Side-chain swaps in a minibinder against glutaredoxin

The target was glutaredoxin: MVEIIGSKYCLACRKLCETLDNRDIKYTFYDAFVPNERYVILQKIAEDEGYIAHPIAFYNGECLGEGVSVLSRIDKRLEEE

The starting minibinder was: SEEIEKLIEEMVKKVENFEGDEKILKELASLMREVKGILPEERARSIAFGLVGHPSIKDKKQREKLKKAFDEVLSQ

Co-folded model of the target and the binder:
């Protein structure tokens, strides 16, 4: 399960989601400015691992990192399964 | 609310022009203080995280400077 945290004002976040959509990769996007309980959990995981810069990606609850590198890490995790 | 959305939009625009300068930093801190006066702490902290994480900020030192300023506002 791929999860993304970021914001609607983040161009890199929109480009990531567009790329995932174009590849038919299922994901859930959480917006920092309209947070829910899952966002708060994921934010804490990212902060504890030192990740700050959006987008921040997760695979089955495991933080994959931040920024432009998350796409390749998502692809890698999906291929390993 | 409409007031919160306007504050967030204004803060995002300022973050997009933020290069670590004290003037914009003080303006962002002031806007976060207004947010704190309207929203519960958890939501204000989420907004702060969203702003600090914005991709326009060029480096980690600038992000840490902004995060420190927001943490100070929210801890008051």
């Amino acid at each position: 399960m791929v999860e993304i945290i970021g914001s609607k004002y983040c161009l890199a976040c929109r480009k990531l989601c567009e790329t995932l959509d174009n590849r038919d990769i299922k994901y859930t996007f959480y917006d920092a400015f309209v947070p829910n309980e899952r966002y708060v959990i994921l934010q804490k995981i990212a902060e504890d691992e030192g990740y700050i810069a959006h987008p921040i990606a997760f695979y089955n609850g495991e933080c994959l990192g931040e920024g432009v590198s998350v796409l390749s890490r998502i692809d890698k995790r999906l291929e390993e399964e | 609310s409409e007031e919160i959305e306007k504050l967030i939009e204004e803060m995002v625009k300022k973050v997009e022009n933020f290069e670590g300068d004290e003037k914009i930093l003080k303006e962002l801190a002031s806007l976060m203080r207004e947010v704190k006066g309207i929203l519960p702490e958890e939501r204000a902290r989420s907004i702060a995280f969203g702003l600090v994480g914005h991709p326009s900020i060029k480096d980690k030192k600038q992000r840490e400077k902004l995060k420190k300023a927001f943490d100070e506002v929210l801890s008051q």

All structures and binding outcomes described here were predicted rather than measured.

The first variant was P55S/K60R/R63K. In the binder, loop residue Pro55 rested on target Cys10, while in helix 4 Lys60 had no stable partner and Arg63 touched target Ala53. Predicted affinity rose, making this the current lead. Ser55 hydrogen-bonded to the backbone of target Ala12, and Lys63 lay against target Ile52 and Ala53. Arg60 reached the target's Gly50 backbone, Ile52 and Glu66, forming a salt bridge with the last. The added polar bonds probably helped, although no swap was isolated.

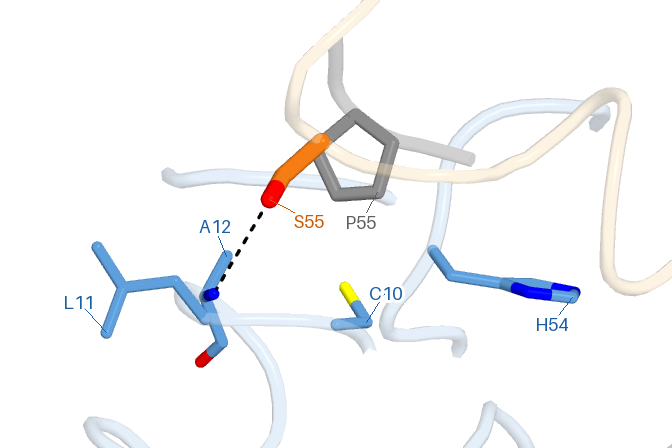
P55S beside target Cys10, Leu11 and Ala12, with the old side chain in gray, the new one in orange and target residues in blue. Only one of the repeated predictions is pictured each time, with dashes for its possible hydrogen bonds; the text follows the consensus of the predictions, so the two can differ.

I8R/V12A/I47W changed three aliphatic residues of helices 1 and 3 that met target Phe33, with Val12 also touching target Tyr9. The modelled interaction became much weaker. Arg8 and Trp47 still reached Phe33, but Ala12 lost both aromatic partners. Added charge and altered side-chain sizes may have spoiled a close hydrophobic fit.

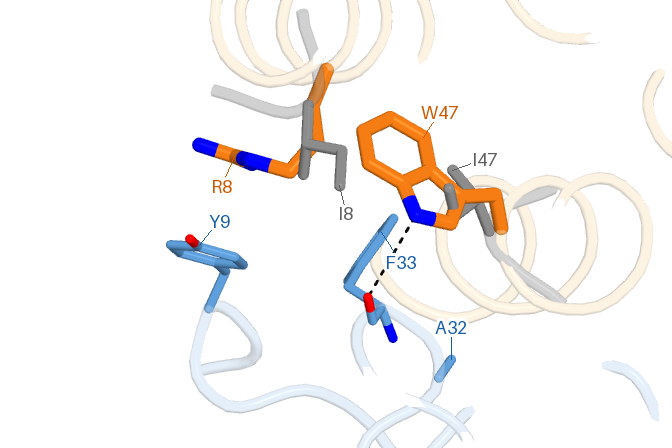
I8R and I47W with target Tyr9, Ala32 and Phe33.

H54M replaced a loop histidine that touched target Tyr9 and Cys10 and hydrogen-bonded to the Tyr9 backbone. The swap was computed to be favorable and was kept. Met54 retained both neighbors without the hydrogen bond, and binder Ser55 also lost its bond to target Ala12. A flexible, nonpolar side chain may suit this aromatic and sulfur-containing patch because it costs less to remove from water.

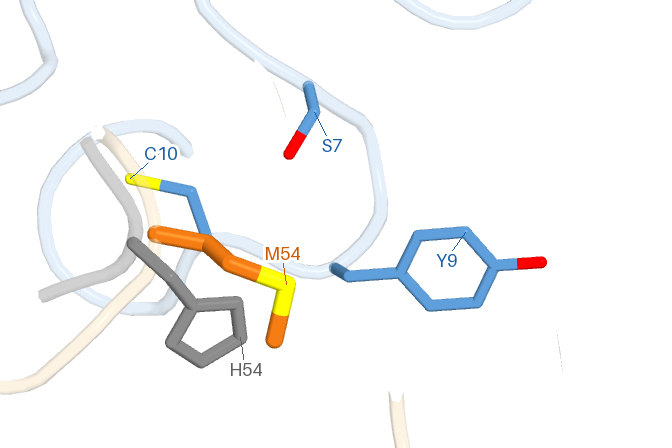
H54M near target Ser7, Tyr9 and Cys10.

V12Q/G50N altered Val12, then against target Tyr9, and Gly50 of helix 3, which grazed target Ser7, Ala32, Phe33 and His54. This variant ranked far below the current lead. The binder could not be placed reliably, so crowding at position 50 and lost hydrophobicity at position 12 remained only possible causes.

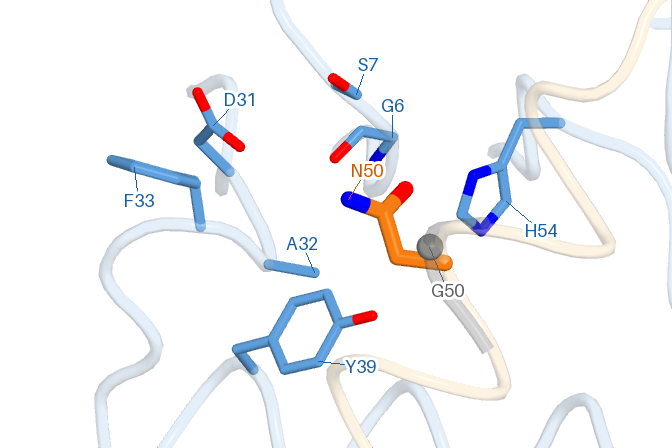
G50N among target Ser7, Ala32, Phe33 and His54.

In S46A/E64L, the outgoing helix 3 serine touched target Pro35 and hydrogen-bonded to target Gln43, and the helix 4 glutamate lay on target Ile52. The modelled interaction grew stronger, and both swaps were carried forward. Ala46 fitted against target Pro35 and Tyr39, while Leu64 stayed on Ile52. Each put a nonpolar group against nonpolar surface, so either could have contributed.

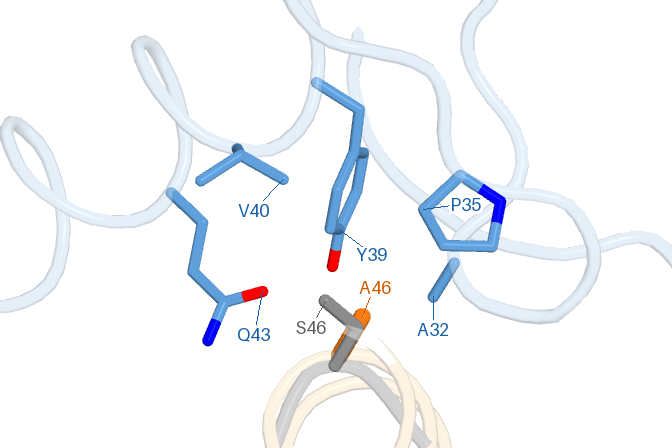
S46A with target Pro35, Tyr39 and Gln43.

K63N shortened the helix 4 lysine lying across target Ile52 and Ala53. Predicted affinity fell. Asn63 only brushed Ile52, suggesting that the lysine's long aliphatic stem supplied packing that a short amide could not.

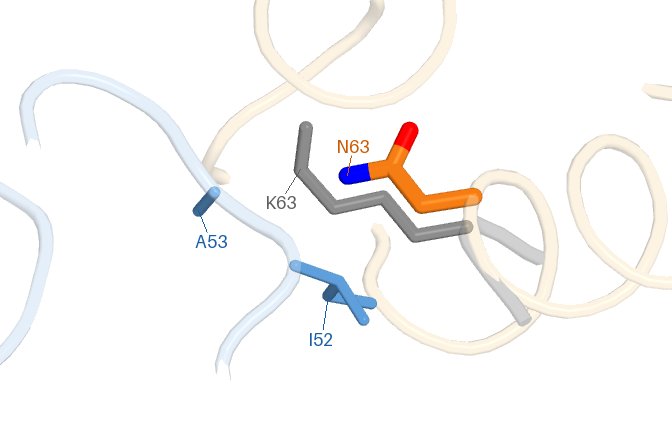
K63N beside target Ile52 and Ala53.

K63W placed a large aromatic ring at the same site, where lysine met target Ile52 and Ala53. It was predicted to be strongly deleterious. Trp63 kept both contacts, but binder Arg60 lost its hold on Ile52. Together with the asparagine result, this suggested a need for a side chain long enough to reach the target yet slim enough to share it.

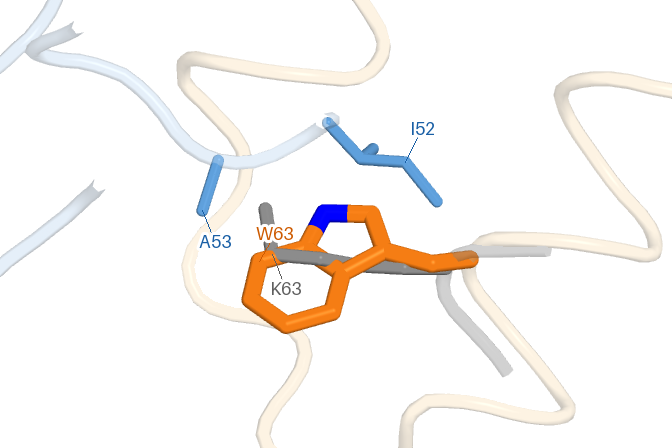
K63W beside target Ile52 and Ala53.

G50M/R60Q/K67D combined a swap at Gly50, close to target Ala32, Phe33, Tyr39 and His54, with two in helix 4. There, Arg60 and Lys67 touched target Ile52 and formed salt bridges to target Glu66 and Glu47, respectively. The variant ranked far lower and yielded no trustworthy binding geometry. Removing positive charges opposite two glutamates was a plausible cause, as was added bulk at position 50.

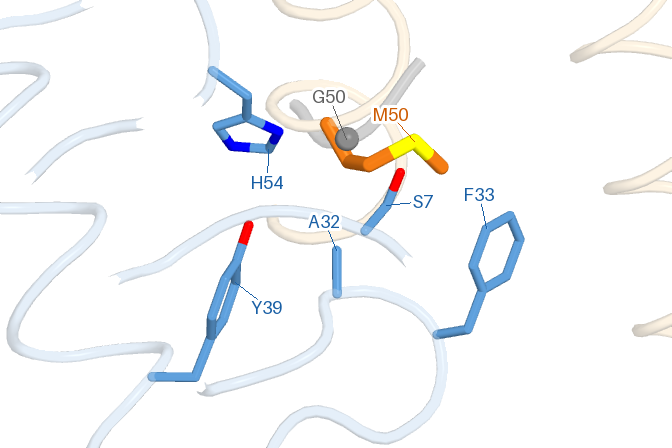
G50M among target Ala32, Phe33, Tyr39 and His54.

G37S changed a helix 2 glycine that had no lasting contact with the target. The variant ranked higher and became the current lead. Ser37 also stayed off the interface. Elsewhere, binder Val12 regained target Phe33 and Ser55 regained its bond to target Ala12, while Met54 left target Cys10. Replacing a flexible glycine may have steadied the helix, but no direct contact explained the gain.

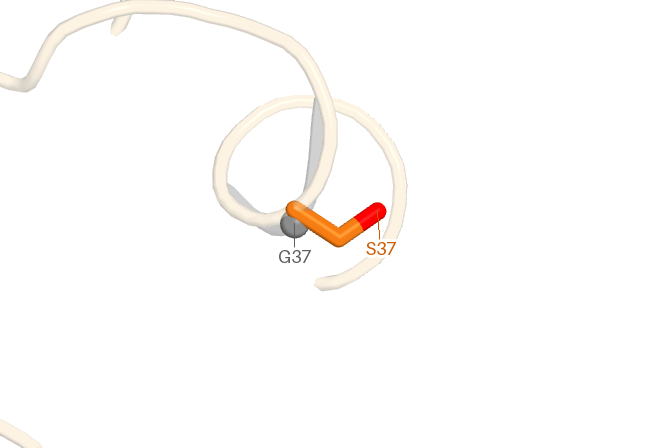
G37S, with no target residue near enough to be drawn.

E9Y/R43V/K63W replaced Glu9 of helix 1, which skimmed target Tyr9, Arg43 of helix 3, which lay on target Pro35, and Lys63, still on target Ile52 and Ala53. The combination was computed to be unfavorable. All three new side chains met those same partners, but binder Leu64 lost Ile52 and Ser55 lost target Ala12. Tryptophan may again have displaced a neighbor, although its share of the effect was unresolved.

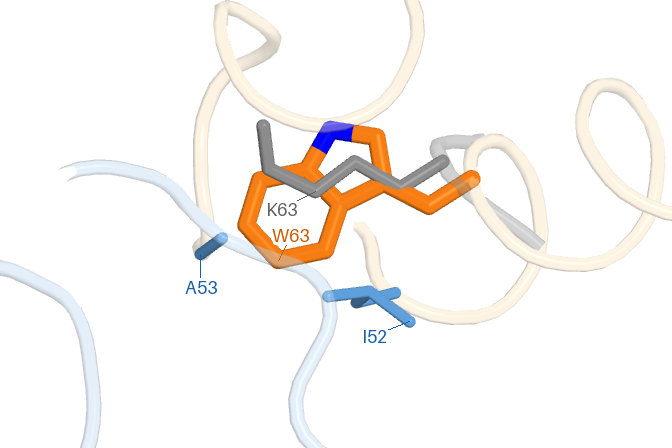
K63W in the triple variant, with target Ile52 and Ala53.

E42I/M54Y/S55V involved Glu42 of helix 3, in marginal contact with target Val40 and Lys44, and the loop pair Met54 and Ser55, which engaged target Tyr9 and Ala12. Predicted affinity fell sharply. Ile42 settled on Val40 and Tyr54 met target Tyr9 and Cys10, but Val55 made only glancing contacts. Valine has no hydroxyl to offer the Ala12 backbone, which may have outweighed the added packing.

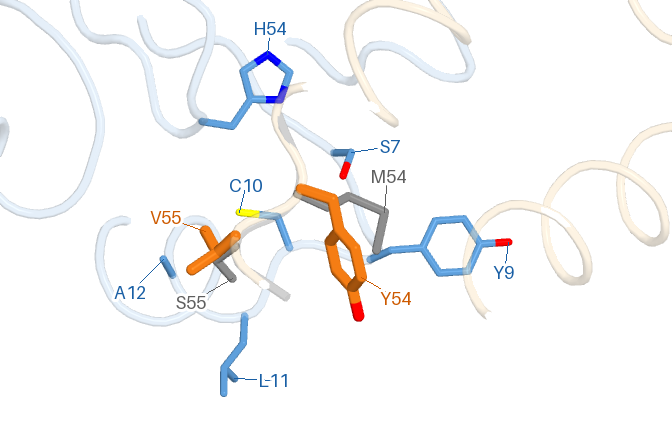
M54Y and S55V near target Tyr9, Cys10 and Ala12.

A48S added a hydroxyl to a helix 3 alanine with no regular target partner. The modelled interaction weakened. Ser48 found no partner either, while binder Val12 lost target Phe33 and Ser55 lost target Ala12. The effect appeared indirect, perhaps because serine supports a helix less well than alanine.

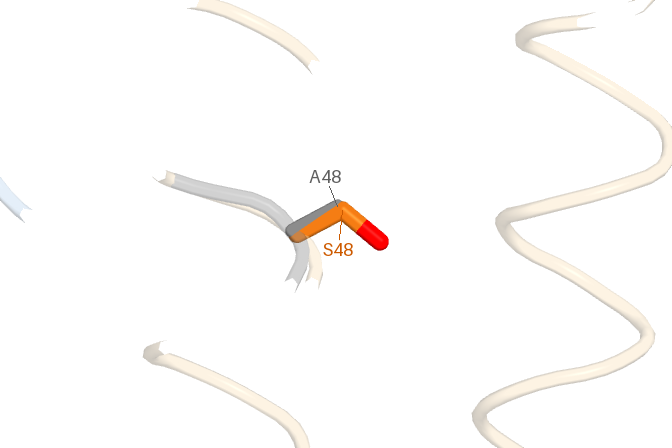
A48S, with no target residue within drawing range.

R43F/G50Y/S55L replaced Arg43 on target Pro35, Gly50 near target Ala32 and Phe33, and Ser55 on target Ala12. The result was a much lower rank. Phe43 spread over target Pro35, Asn36 and Val40, and Tyr50 packed broadly and hydrogen-bonded to target Ser7. However, Leu55 lacked the Ala12 bond, and binder Ala46 and Leu51 lost target Pro35 and Phe33, respectively. The larger residues seemed to gain their contacts at the expense of the existing fit.

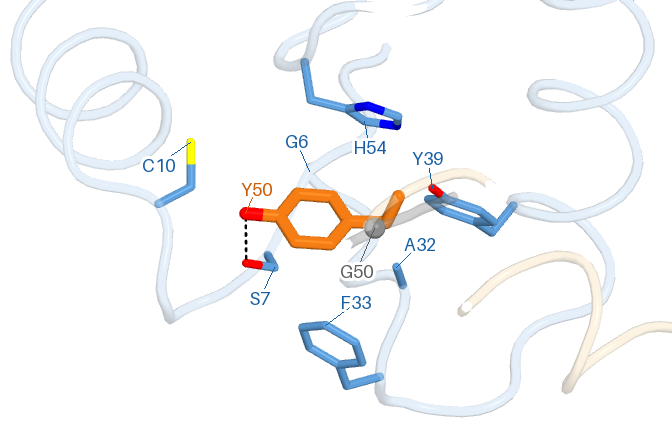
G50Y among target Gly6, Ser7, Ala32, Phe33 and His54.

F49I/G53S altered two helix 3 residues. Phe49 spanned target Gln43, Glu47, His54 and Ile56, and Gly53 shared a main-chain hydrogen bond with target His54. The pair was computed to be highly unfavorable. Ser53 preserved that bond and added one to the backbone of target Ile52, whereas Ile49 reached only Gln43. Loss of the broad aromatic ring was the likelier cause, though the serine could not be ruled out.

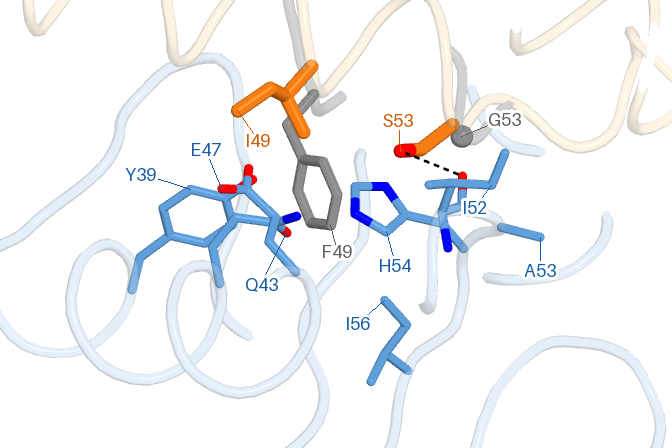
F49I and G53S with target Gln43, Glu47, Ile52, His54 and Ile56.

R45H/S55V changed Arg45 of helix 3, whose backbone hydrogen-bonded to target Gln43, and Ser55, bonded to target Ala12. A steep fall in predicted affinity followed. His45 formed hydrogen bonds to target Gln43 and Glu47, but Val55 had no persistent contact. This again pointed to the value of the loop serine, without isolating it.

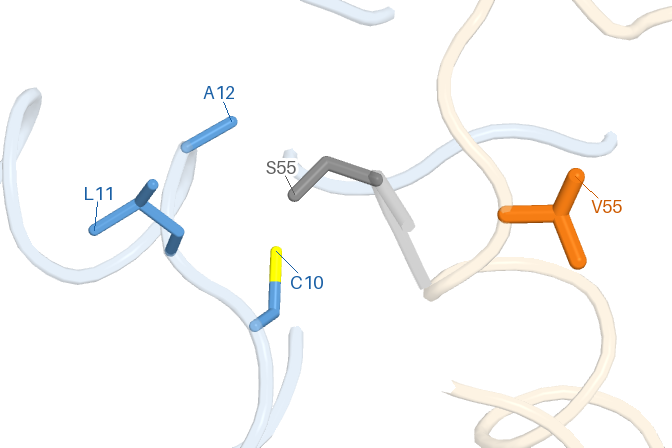
S55V beside target Cys10, Leu11 and Ala12.

A46S/G50D/L64W replaced Ala46 on target Pro35 and Tyr39, Gly50 near target Ala32 and Phe33, and Leu64 on target Ile52. The set was predicted to be severely deleterious. No dependable model of the complex emerged, leaving no contacts to interpret. Burying an aspartate in a tight, largely nonpolar space was one possible explanation.

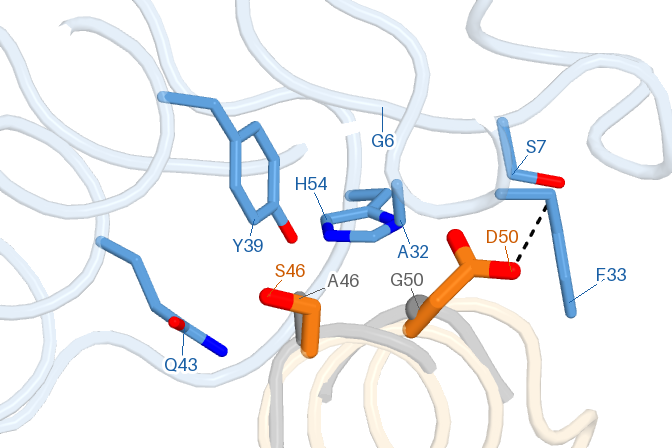
G50D and A46S with target Ala32, Phe33, Tyr39 and Gln43.

The best design overall carried G37S/S46A/H54M/P55S/K60R/R63K/E64L. It ranked far above the starting minibinder, and its interface was predicted with confidence.

Its sequence was: SEEIEKLIEEMVKKVENFEGDEKILKELASLMREVKSILPEERARAIAFGLVGMSSIKDRKQKLKLKKAFDEVLSQ

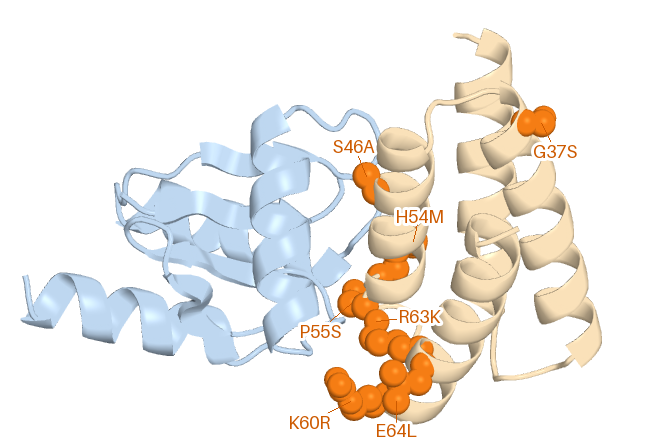
The final complex, with the target in pale blue, the binder in pale orange and side chains that differ from the start as orange spheres.

Against this target, the predictions favored an interface built around binder helix 3. An aromatic Phe49 covered target Gln43, Glu47, His54 and Ile56, a small nonpolar Ala46 met target Pro35 and Tyr39, and Gly53 paired with the backbone of target His54. Aliphatic residues at binder positions 8, 12, 47 and 51 surrounded target Phe33. In the loop, the favored residues were methionine at 54, against target Tyr9, and serine at 55, within bonding reach of the target's Ala12 backbone. Helix 4 did best with Arg60 opposite target Glu66 and with Lys63, Leu64 and Lys67 around target Ile52. Away from the interface, serine outranked glycine at 37, and alanine outranked serine at 48.

Single swaps argued against either a short amide or a bulky ring at binder position 63. The predictions also disfavored every variant that replaced binder Val12, Phe49, Gly50 or Ser55, although those swaps always came with others. Extra contacts alone were a poor guide, and the models favored keeping positions 50 and 55 small.